Design review of a minibinder against an Rrf2 family regulator

The target is an Rrf2 family transcriptional regulator from Actinomycetes. Its site is made up of several helices and their neighboring loops, and presents a mix of charged, polar and aromatic side chains.

Target sequence: MCYLARGDRGHDAVHISARTDYAVRAMLVIAEAHPRFVRAAEIATAQQIPAGFLTSILVDLRRGGLVLSYRGNDGGYGLARAAEAISLGEILRVMDGELTTVRGRPTVAATYGGTAQGLREVWISLDEAVSGVVDGVRLADLVAVGRTGG

Starting minibinder, 91 residues: MKKLTPEEKKLKEKTEKIIKRLAKKYKKKVKEDGKISYDQARKLFLNDFYDELEDLNEEFKKEYPDKKFDRYSFHSAEPALEIFEEYMEEE

All structures and binding effects described here are computed, and none has been measured.

The starting binder meets the target mainly through its second helix, which runs from the target's D60 and R63, past R19 and D96, toward Y22 and F53. Each trial makes replacements in the working design, the best binder so far, and is compared with it.

With Q40K+E52A, the binder is predicted to grip the target far worse. Its Q40 originally hydrogen bonds to the backbone of target D96, while its E52 only grazes target G7. The variant cannot be placed reliably on the target. The lost bond may matter, as may a more positive helix facing an arginine-rich site.

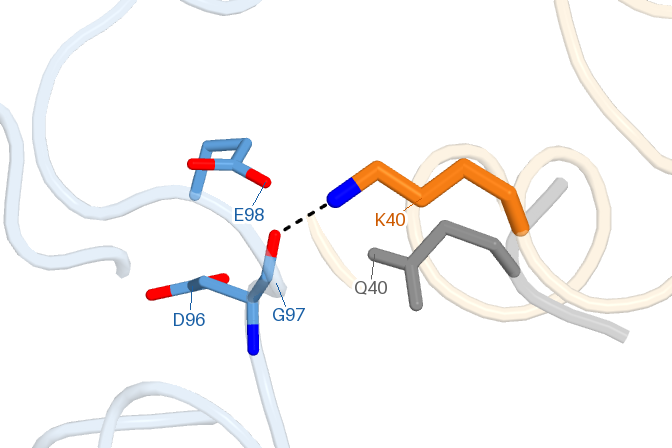
Q40K near target D96, G97 and E98, with the old side chain in gray, the new one in orange and target residues in blue. Each close-up shows one of several predicted models, with close polar atoms joined by dashes; some don't hold up in repeat predictions, and the text doesn't count them.

In the L46I+Y50E variant, the binder's predicted hold on the target is much weaker. Beforehand, L46 rests against target R19 and Y50 against target F53; afterward, no dependable binding arrangement emerges. Glutamate is probably a poor partner for a phenyl ring, though isoleucine's different branching could also disturb the fit.

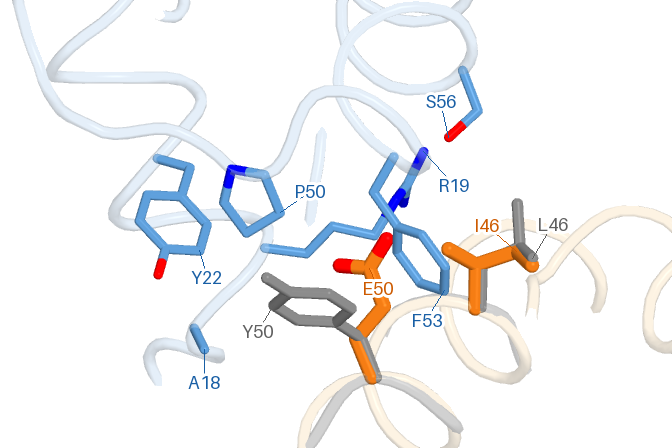
L46I+Y50E overlaid on the earlier pose, with target residues including R19, Y22 and F53.

If Q40E+R42Y is made, the binder is expected to bind the target far worse. This takes away both the glutamine that donates a hydrogen bond to the backbone of target D96 and the arginine that forms a salt bridge with target D60. The variant's placement is uncertain, plausibly because neither new side chain can do its predecessor's job.

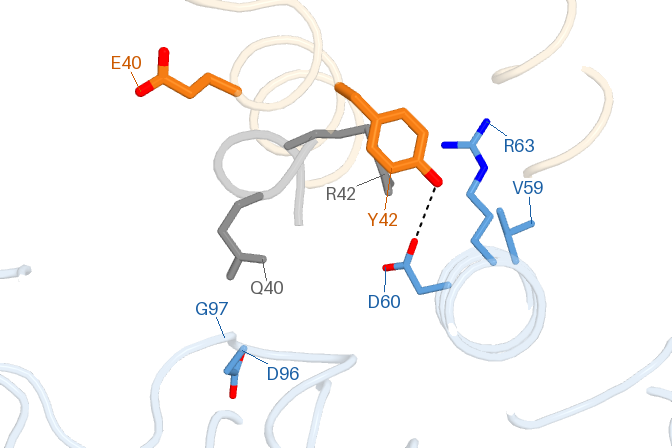
Q40E+R42Y with target V59, D60, R63, D96 and G97.

With E54R+Y72W, the modelled grip is much poorer. Binder E54 hydrogen bonds to target Y22, whereas Y72 lies in a binder loop without lasting target contact. The variant has no trustworthy pose. Charge reversal at the interface is the likelier cause, but the larger loop residue cannot be cleared.

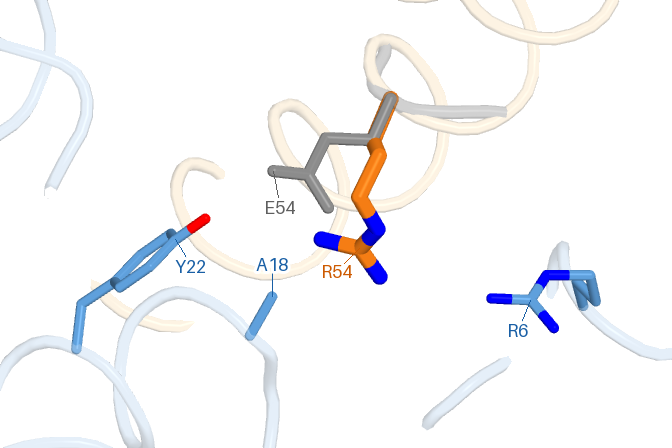
E54R overlaid on the earlier pose, with target R6, A18 and Y22.

In the Y50M+Y72V variant, the computed hold is much stronger. Where Y50 leans on target F53, M50 nestles among target R19, Y22, P50 and F53. Binder A77 also gains a backbone-to-backbone hydrogen bond with target G52, although binder R42 now sits near the like charge of target R19. Position 72 makes no steady contact either way, suggesting that the gain comes from flexible methionine fitting this largely nonpolar patch. Both replacements enter the working design.

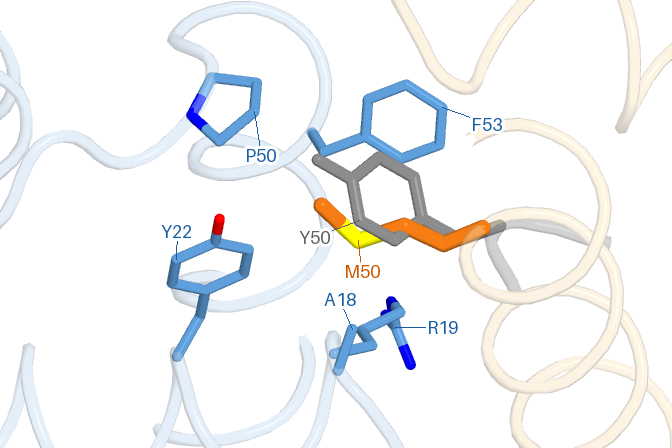
Y50M among target A18, R19, Y22, P50 and F53.

If D39E+M50Y is made, the binder is predicted to bind worse. E39 keeps the salt bridge to target R63, but the longer side chain brings its charge close to target D60. The restored tyrosine touches target A18, R19, Y22 and F53 while missing P50. Binder L53 also loses contact with target F53, and binder A77 loses its bond to target G52. Repulsion and poorer fit may both contribute, and the working design keeps D39 and M50.

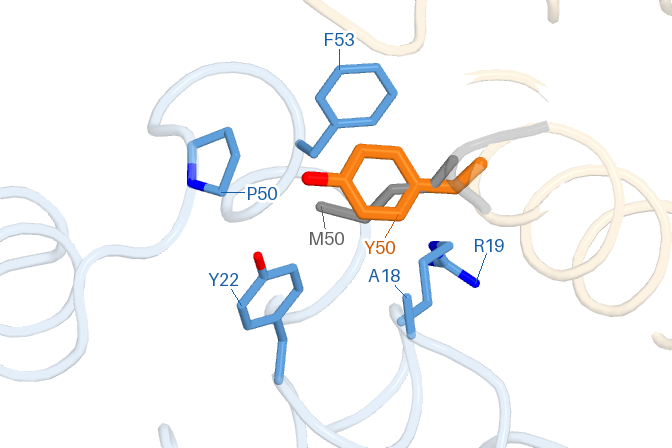
M50Y among target A18, R19, Y22, P50 and F53.

With D39P+R42T, the binder is expected to grip far worse. D39 and R42 form salt bridges with target R63 and D60 respectively, and neither new residue keeps a steady contact. Losing this complementary pair appears to outweigh any relief from moving a positive charge away from target R19 and R63. Proline may also distort the helix.

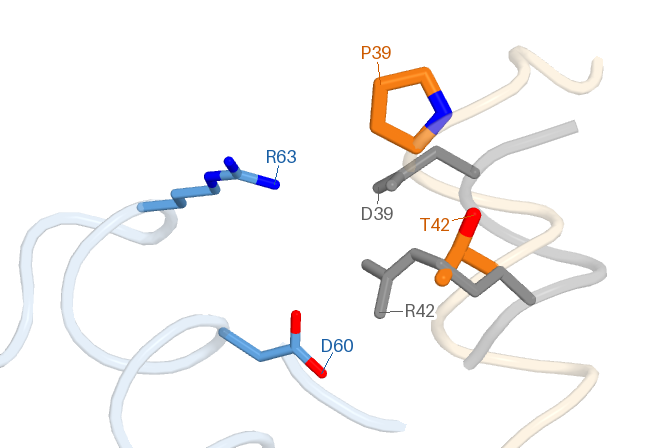
D39P+R42T opposite target D60 and R63.

In the Q40L+F74Y variant, the predicted hold is stronger. In the working design Q40 no longer has a steady partner, and L40 just brushes target D96 and G97. Binder position 74 skims target F53 with either ring, and the bond from binder A77 to target G52 disappears. These contacts do not explain the gain, though leucine's preference for helices might help. Both replacements are carried forward.

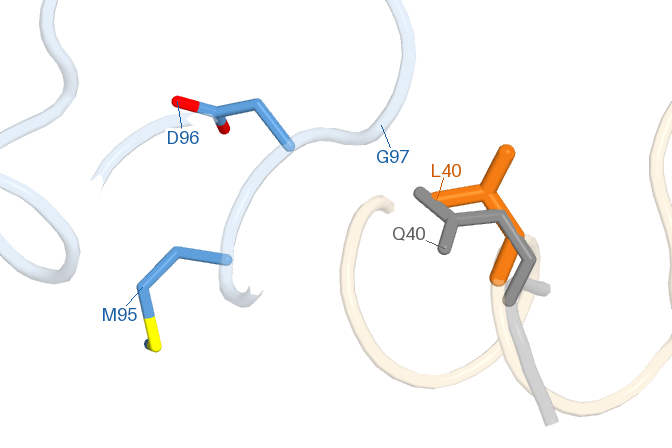
Q40L beside target M95, D96 and G97.

If K29M+L46A is made, the binder is computed to bind worse. Position 29, in its first helix, has no lasting target contact before or after. A46 still meets target R19, as L46 does, but a methyl group presumably covers less of the arginine's hydrocarbon stem.

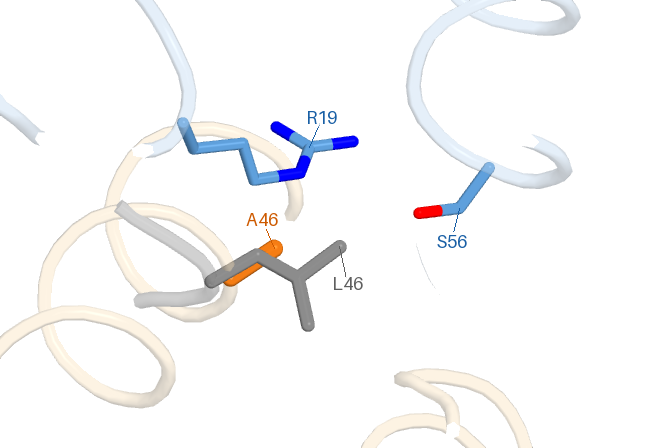
L46A beside target R19 and S56.

With R42V+F49R, the predicted grip is far weaker. Valine cannot reproduce the salt bridge from R42 to target D60, and arginine puts a charge where F49 lies against target F53. Either change could explain why no reliable complex emerges.

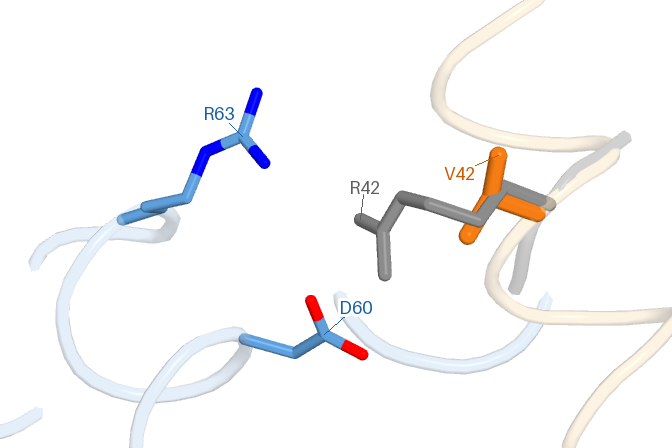
R42V overlaid on the earlier pose, with target D60 and R63.

In the K43D+F49I variant, the modelled hold is much weaker. K43 lies along target D60 and hydrogen bonds to the backbone of target V94. Aspartate cannot donate that bond and would probably repel D60, while isoleucine gives up the ring that meets target F53. The resulting pose is too uncertain to show new contacts.

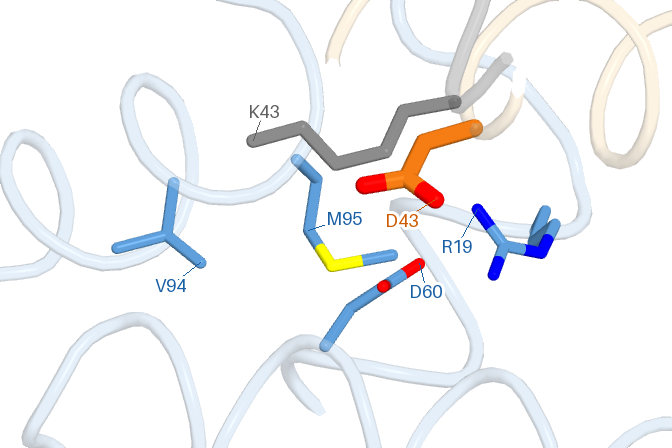
K43D overlaid on the earlier pose, with target R19, D60, V94 and M95.

If K25I+D55Q is made, binding is expected to be far worse. The binder shifts on the target, and its position 25 trades a glancing touch on target H11 for packing against G7. Neutral Q55 loses the salt bridge that D55 makes with target R9, a loss the new packing apparently cannot offset.

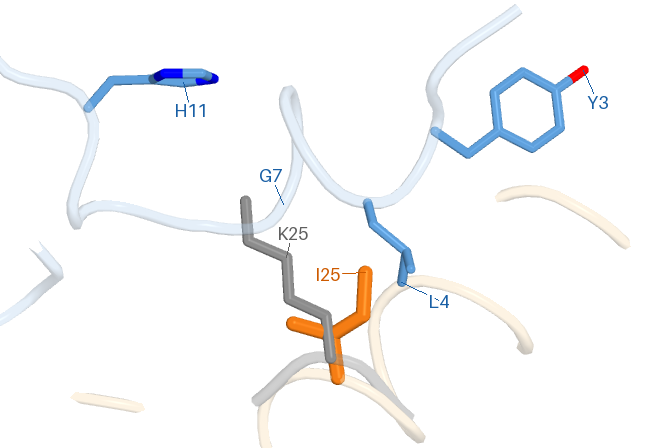
K25I near target Y3, L4, G7 and H11.

With K14W+D51L, the binder is predicted to grip far worse. Its K14 has no steady target contact, but D51 forms a salt bridge with target R9, sits against S17, and hydrogen bonds to H15 and the backbone of A18. Leucine can make none of those polar bonds, which probably explains why the variant finds no convincing placement.

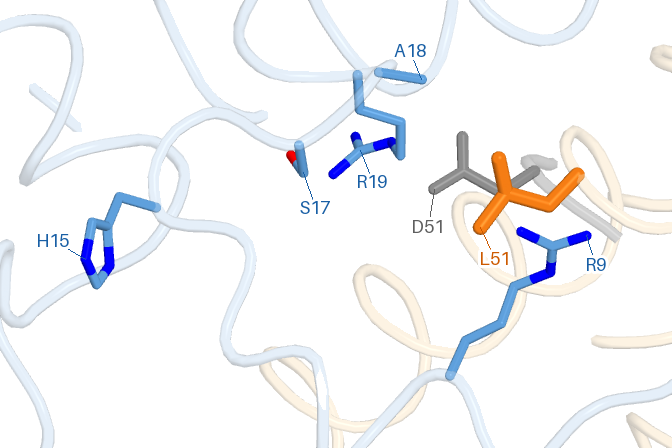
D51L among target R9, H15, S17, A18 and R19.

In the K29Y+L56E variant, the computed hold is much weaker. Neither position steadily touches the target before or after, yet the binder moves. Direct contacts offer no explanation; one possibility is that a charge in place of L56 upsets the binder's own packing.

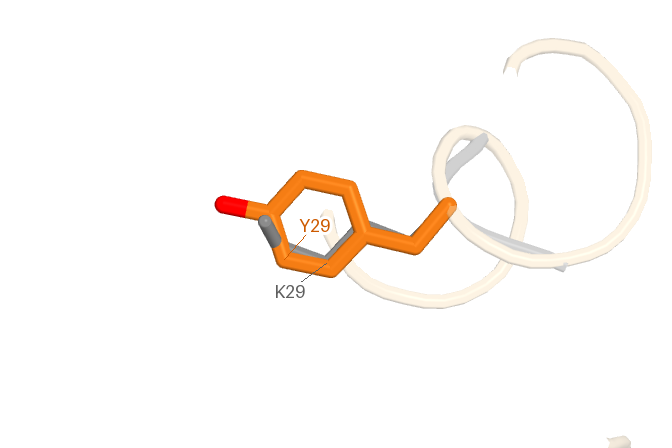
K29Y with the old binder overlaid on the new pose, and no target residue near enough to draw.

If E54K+A77F is made, the binder is expected to bind far worse. E54 now only lightly touches target A18 and Y22, while A77 fits against target F53. The variant's position cannot be established. Phenylalanine may crowd F53, and lysine repeats the charge reversal seen with E54R, but neither effect is isolated.

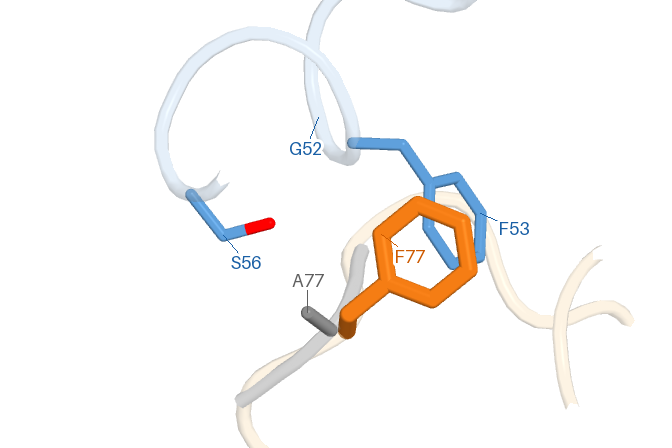
A77F overlaid on the earlier pose, with target G52, F53 and S56.

The best design overall carries Q40L+Y50M+Y72V+F74Y. It has a confidently modelled interface and is predicted to bind far better than the starting binder.

Final sequence: MKKLTPEEKKLKEKTEKIIKRLAKKYKKKVKEDGKISYDLARKLFLNDFMDELEDLNEEFKKEYPDKKFDRVSYHSAEPALEIFEEYMEEE

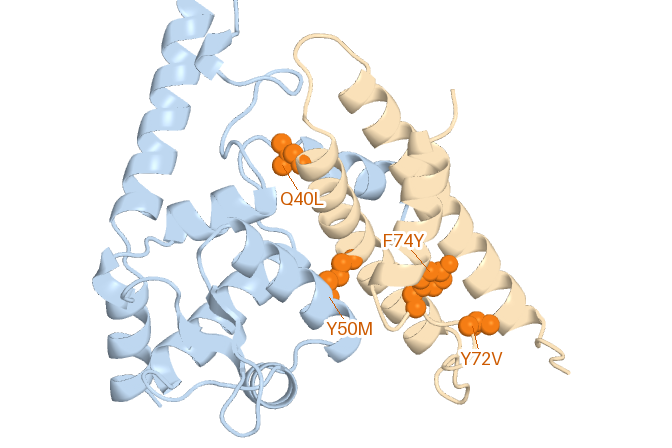
The whole final complex, with the target in pale blue, the binder in pale orange and the side chains of Q40L+Y50M+Y72V+F74Y as orange spheres.

Because every trial pairs two replacements, preferences at single positions remain inferences. The predictions favor a helix with matched charges on either side of a nonpolar patch. At one end, binder D39 and R42 pair with target R63 and D60, and binder K43 bonds to the backbone of target V94. At the other, binder D51 and D55 engage target R9. Between them, binder N47, never varied, hydrogen bonds to target R19, D96 and the backbone of M95.

For packing, the predictions favor leucine at binder position 46 against target R19, and flexible, nonpolar methionine at 50, which joins binder F49, L53 and a small A77 around target F53. They disfavor charges at binder positions 49 and 50, a positive residue at 54, and loss of the salt bridges or of the polar network around D51. Positions away from the interface also need care, since replacements there can shift the pose and sharply weaken predicted binding.